Reshaping a nanobody against an AlpA family regulator

We began with a 125-residue nanobody, modelled against an AlpA family phage regulatory protein from Methylobacterium. Its loops and part of its framework sat mainly on the target's N-terminal stretch. Every structure and outcome here was computed, not measured.

The target sequence: MTILQSLPPDIARRRIIGTRDAAAYCGVSEKTFRRMQAAGTIPEPLKLSIRKLGWRIGDLLDWQDCRQTGRAWKDCQGVNAASTPA

The starting nanobody: QVQLQESGGGLVQAGGSLRLSCAASGGTFSNSIMGWFRQAPGKEREFVAASEGIGGSPYYADSVRGRFTISRDNAKNTVYLEMNSLKPEDTAVYYCAADRNSVPGSSSLEINFFWGQGTQVTVSS

Folding the sequences together gives this model.
């Protein structure tokens, strides 16, 4: 049985998914997603093991928000970081 | 088949302590959110505590912060809830939850968990 559950955003954003699911989440093929990773146009992955990458859901959400502004991801990273007091 | 087995529930007097355990089998959850929810009679299931699999601090509901401690042993695929200074308000069925690590096809922050059967905790005055 599938039961979806909301968590406080702080912990839900830390959820990690693999490359296949991250590509699907972004609406692109895995091949396209890897090309975007190599070009630096998506969030940097976590290295979970020697050959296993993961992405935090929160980073992918921030990337989607960035796309709606028409800015490149590298330019949004500064904005997203600057919106949190240093 | 993924299975979550809770243990450690029981009857305890107010001010007492209990330690719940949840052993996961049929999968690997070292990179997954695991946590605890509870449901008191006549109330909705509510979040208690969560442990992410990598690099983060545990997260607690405000009602249990400072009294409950979540921890995990990835080698045993097990998460623990140490409950101290228990109050009658903590009386509930406690459910272990483990992230399936699947996306339901939306940008929602909702998580599809595997759930245990629950263990009863009763705190008497």

Numbering ran sequentially along each chain, without an antibody scheme. The binder's Ile33, Phe37 and Phe47 gathered around target Leu7, while its Glu52 and Asp99 formed salt bridges with target Arg14 and Arg15, respectively. This was our first lead, and every swap was made in the binder.

Consider first arginine in place of Ala50 and leucine in place of Tyr59, both in CDR2. Predicted affinity fell sharply, and no reliable pose emerged. Tyr59 had covered target Pro8, Asp10 and Ile11, and Ala50 had grazed Ile11, perhaps leaving little room for arginine.

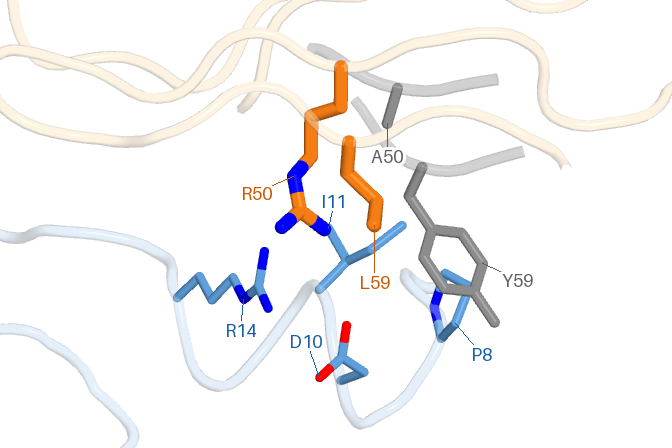
The swaps to Arg50 and Leu59 near target Pro8, Asp10 and Ile11, with old side chains gray, new ones orange and target residues blue. Only one of the repeated predictions is pictured each time, with dashes for its possible hydrogen bonds; the description keeps to bonds found in a majority of the models.

With serine in place of both Glu52 and Arg100, recognition was predicted to deteriorate. The pose became uncertain. Arg100 had lacked a steady partner, so losing Glu52's salt bridges to target Arg14 and Arg56 seemed the likelier cause.

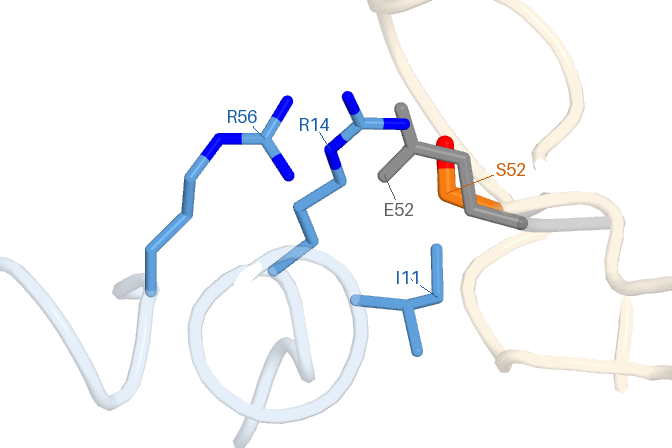
Serine in place of Glu52, near target Arg14 and Arg56.

The predicted effect of valine in place of Ile33 and arginine in place of Tyr59 was strongly negative. Both original residues had rested on target Ile11, but without a dependable structure, neither swap could be singled out.

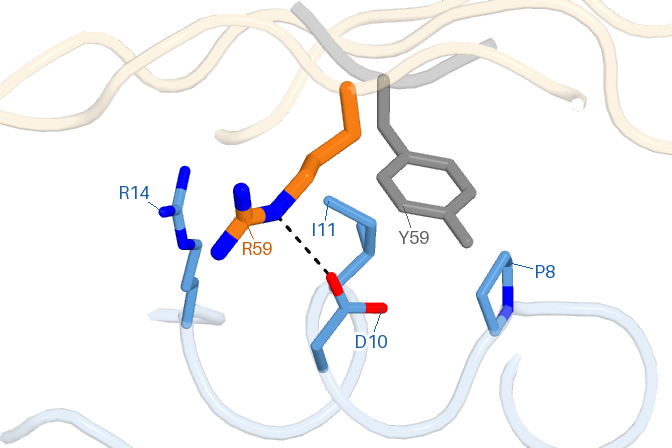
Arginine in place of Tyr59, near target Pro8, Asp10 and Ile11.

Arginine in place of Glu110, with serine in place of Asn112, seemed to hurt modelled binding. Both CDR3 residues had leaned on target Leu4, and the variant's placement was too uncertain to explain the loss.

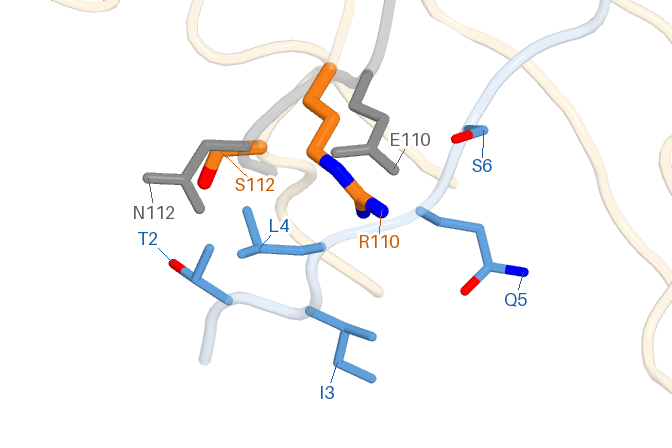
The swaps to Arg110 and Ser112, near target Thr2 and Leu4.

Next came leucine in place of Asn31 and proline in place of Leu109. Predicted affinity dropped, with no settled pose. Leu109 had touched target Ala12 and Leu61, and proline may have constrained its loop awkwardly.

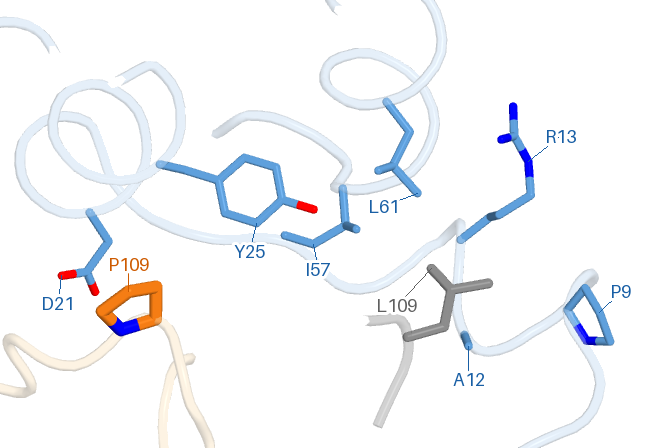
Proline in place of Leu109, overlaid on the earlier pose near target Ala12 and Leu61.

With threonine in place of Ile33, serine of Gly56, alanine of Ser102 and glycine of Val103, predicted recognition deteriorated badly. No convincing pose formed. The swaps may have weakened hydrophobic packing, Ile33's on target Leu7 and Ile11, and Val103's on target Ile17 and Tyr25.

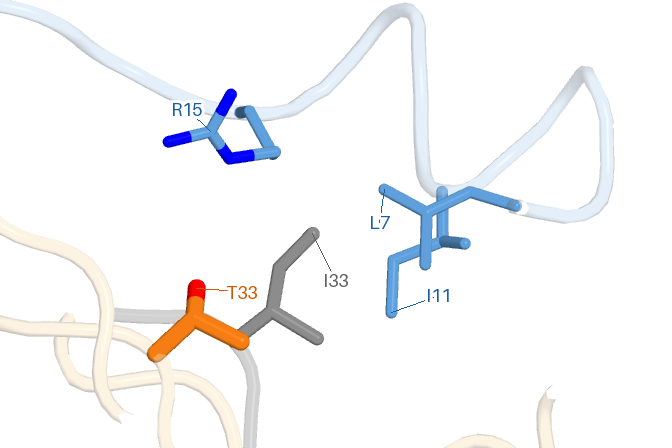
Threonine in place of Ile33, near target Leu7, Ile11 and Arg15.

The computed effect of histidine in place of Glu110 and isoleucine in place of Phe113 was strongly negative. The originals had covered target Leu4, Gln5 and Leu7. Their replacements could not be placed reliably, leaving the cause open.

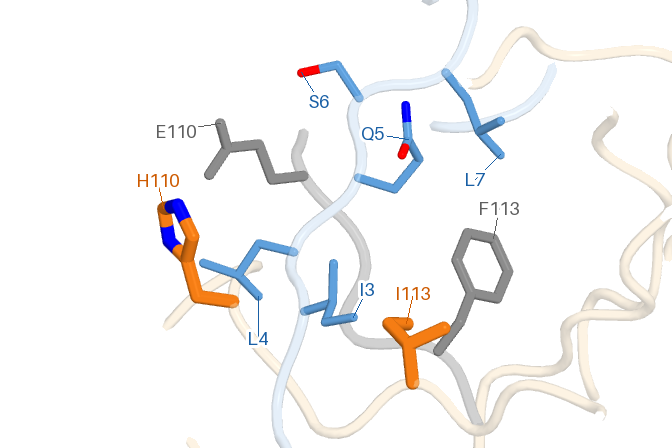
The swaps to His110 and Ile113, overlaid on the earlier pose near target Leu4, Gln5 and Leu7.

Leucine in place of Gly56, histidine of Tyr59, threonine of Ser102 and tyrosine of Phe113 seemed to hurt predicted binding greatly. Partners of target Leu7, Ile11 and Arg15 changed together, and no trustworthy structure separated their effects.

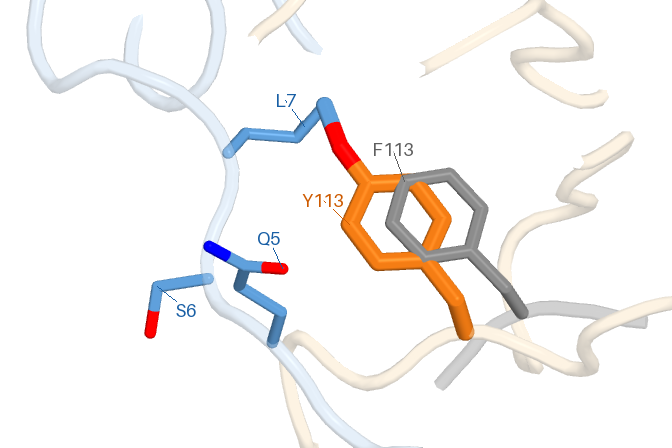
Tyrosine in place of Phe113, near target Gln5 and Leu7.

Consider aspartate in place of Glu52 and tyrosine in place of Leu109. Predicted affinity rose. Asp52 kept the salt bridge to target Arg14, though not Arg56. Tyr109 lay against target Pro9, Ala12 and Arg13 and made a backbone hydrogen bond with Leu7, possibly steadying CDR3. This design became the current lead.

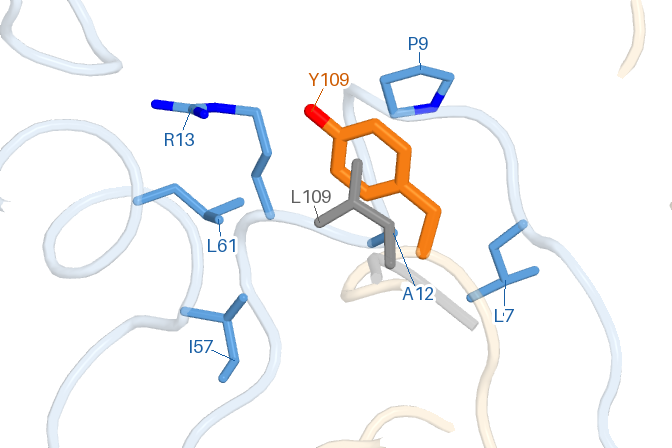
Tyrosine in place of Leu109, near target Leu7, Pro9, Ala12 and Arg13.

With leucine in place of Ile33 and aspartate in place of Tyr109, modelled recognition deteriorated. The pose shifted, Leu33 lacked the contact with target Leu7, and Asp109 found no steady partner. Lost packing was a plausible cause.

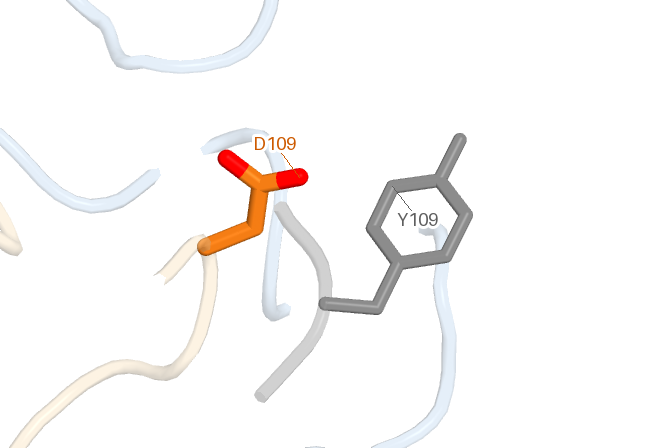
Aspartate in place of Tyr109, with the old binder overlaid on the new pose and no target residue close enough to draw.

The predicted effect of lysine in place of Arg100 and tyrosine in place of Asn101 was negative. Tyr101 reached target Ile17, but CDR3 lost Ser102's hydrogen bond to target Arg15 and Pro104's contact with target Tyr25, apparently a poor trade.

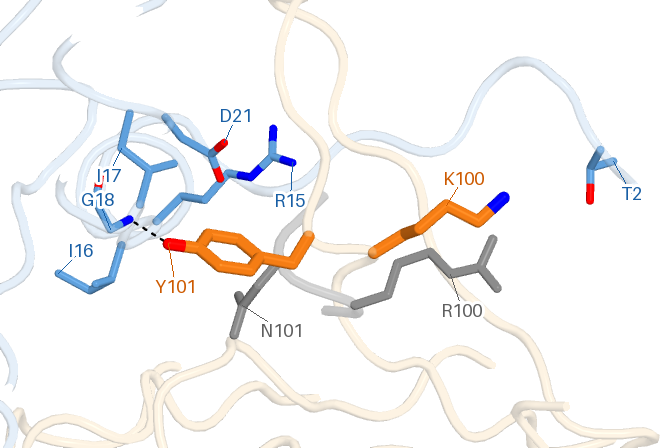
The swaps to Lys100 and Tyr101, near target Arg15 and Ile17.

Arginine in place of Tyr59, aspartate of Asn101, leucine of Tyr109 and phenylalanine of Ile111 seemed to help predicted binding. In a shifted pose, Arg59 added a salt bridge to target Asp10, Leu109 met target Asp21 and Tyr25, and Asp101 made little contact. Where Ile111 had touched target Leu7 and Arg15, Phe111 reached Ile3, Leu4, Arg15 and Ile57, its backbone hydrogen bond moving from Gln5 to Ile3. Charge pairing and a larger hydrophobic side chain may both have contributed. All four swaps entered the current lead.

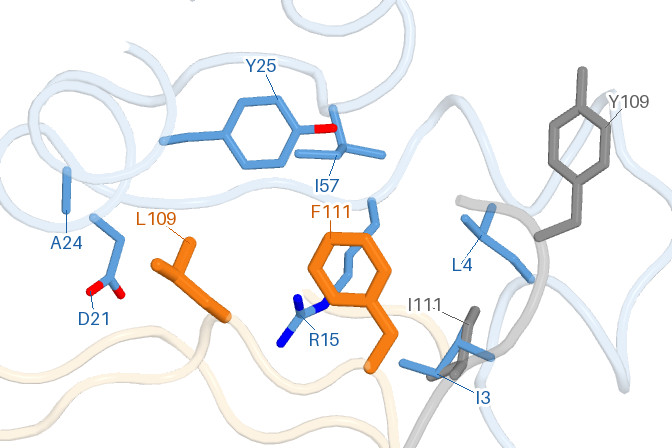
The swaps to Leu109 and Phe111 near target Ile3, Tyr25 and Ile57, with the old binder overlaid on the new pose.

Now take threonine in place of Ser106, glutamate of Ser108, tyrosine of Leu109 and methionine of Phe111. Predicted affinity fell. Tyr109 still touched target Tyr25, but Met111 kept none of the ring's contacts. Glu108 lost serine's hydrogen bonding to target Asp21, which may have repelled it.

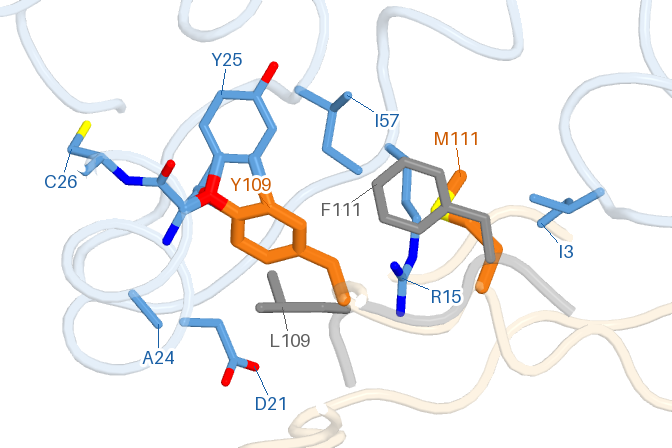
The swaps to Tyr109 and Met111, near target Ile3, Arg15 and Tyr25.

With tyrosine in place of Arg59 and tryptophan in place of Phe113, recognition was expected to deteriorate. The salt bridge to target Asp10 vanished, while the bigger ring at 113 merely retained target Ile3 and Leu7. Either swap could have been responsible.

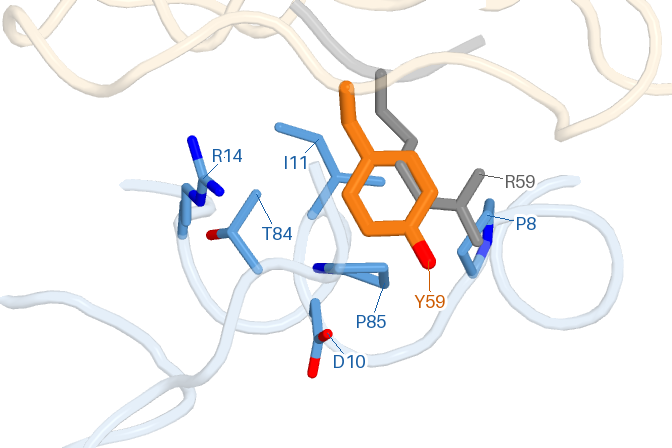
Tyrosine in place of Arg59, near target Pro8, Asp10 and Ile11.

The predicted effect of alanine in place of Arg100 and leucine in place of Phe113 was positive. Arg100 had made no steady contact, whereas Ala100's backbone hydrogen-bonded to target Arg15, which also gained the binder's Asn31 and Asp101 as partners. Leu113 left target Leu7, lay against Thr2 and Ile3, and paired backbones with Met1. Removing a positive charge may have eased the approach to Arg15. Both swaps joined the current lead.

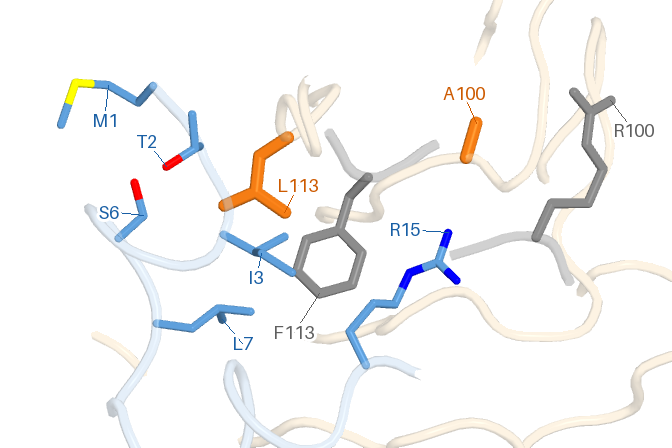
The swaps to Ala100 and Leu113, near target Met1, Ile3 and Arg15.

Aspartate in place of Gly56, with tyrosine in place of Arg59, seemed not to matter for predicted binding. Asp56 gained a salt bridge to target Arg14, perhaps offsetting the one lost to target Asp10. The current lead stayed.

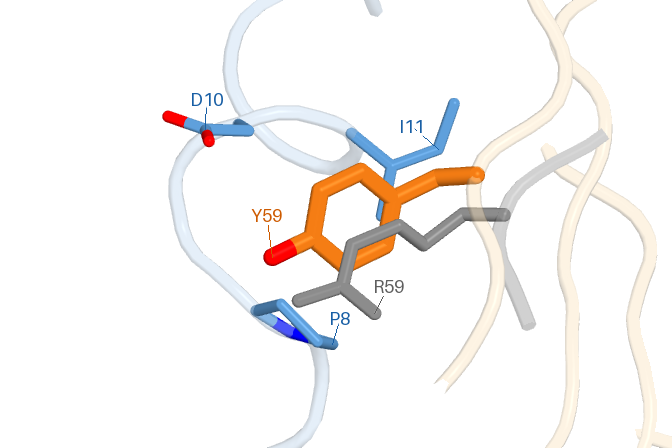
Tyrosine in place of Arg59, beside target Pro8, Asp10 and Ile11.

Consider arginine in place of Ala50, again with tyrosine in place of Arg59. Predicted affinity fell steeply, leaving no reliable pose. Since Tyr59 had just been tolerated, suspicion fell on Arg50, bulky and charged where alanine had fitted against target Ile11.

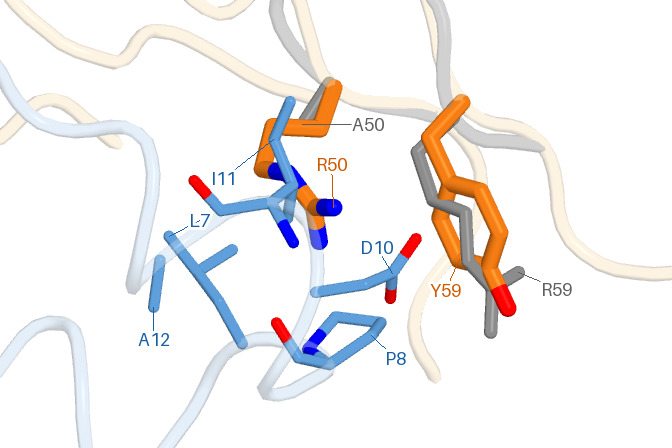
The swaps to Arg50 and Tyr59, overlaid on the earlier pose near target Asp10 and Ile11.

With lysine in place of Arg59 and glutamate in place of Asp99, computed recognition deteriorated. Their salt bridges to target Asp10 and Arg15 survived, so direct contacts did not explain it, although the binder's Asn31 lost its hydrogen bond to Arg15.

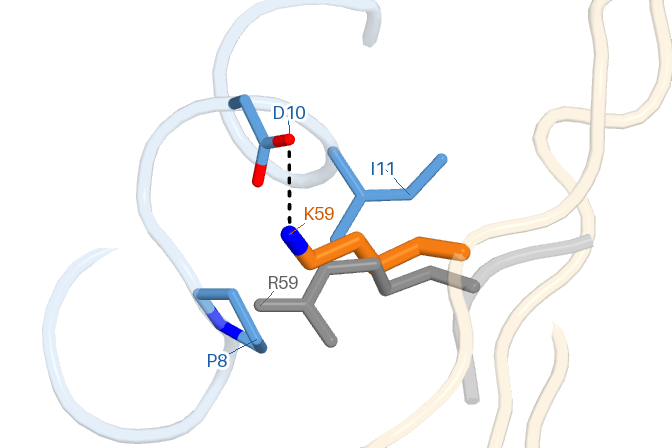
Lysine in place of Arg59, near target Pro8, Asp10 and Ile11.

The predicted effect of valine in place of Asp101 and tryptophan in place of Leu113 was strongly negative. Val101 could not keep the salt bridge to target Arg15, and Trp113 lost the backbone bond with target Met1. New contacts with target Ser6 and Leu7 apparently did not compensate.

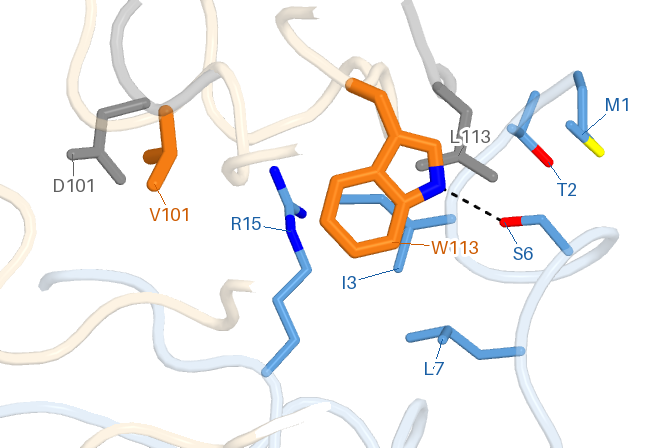
The swaps to Val101 and Trp113, near target Met1, Ser6, Leu7 and Arg15.

The best design overall therefore carried Asp52, Arg59, Ala100, Asp101, Phe111 and Leu113. Its interface was modelled with confidence, and it was predicted to bind far better than the start.

Its sequence: QVQLQESGGGLVQAGGSLRLSCAASGGTFSNSIMGWFRQAPGKEREFVAASDGIGGSPRYADSVRGRFTISRDNAKNTVYLEMNSLKPEDTAVYYCAADADSVPGSSSLEFNLFWGQGTQVTVSS

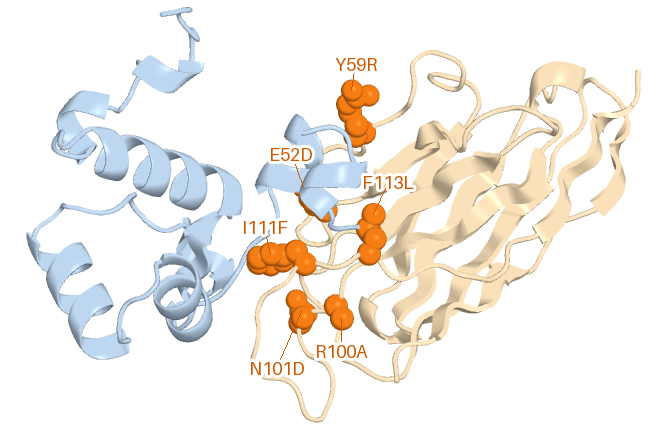
The whole final complex, with the target pale blue, the binder pale orange and side chains that differ from the start as orange spheres.

So what did this target want? The predictions favored matched charges: binder Asp52 against target Arg14, binder Asp99 and Asp101 around target Arg15, and binder Arg59 beside target Asp10, with a small, neutral residue at binder position 100. They also favored hydrophobic cover, with the binder's Ile33, Phe37 and Phe47 on target Leu7, and its Phe111 and Leu113 around target Ile3, their backbones hydrogen-bonded to the target's N-terminal stretch.

The predictions went against designs with arginine at binder position 50, replacements for Ile33, methionine at 111 or tryptophan at 113, and against removing the acids facing the target's arginines. Because swaps always came in groups, each of these preferences remained an inference.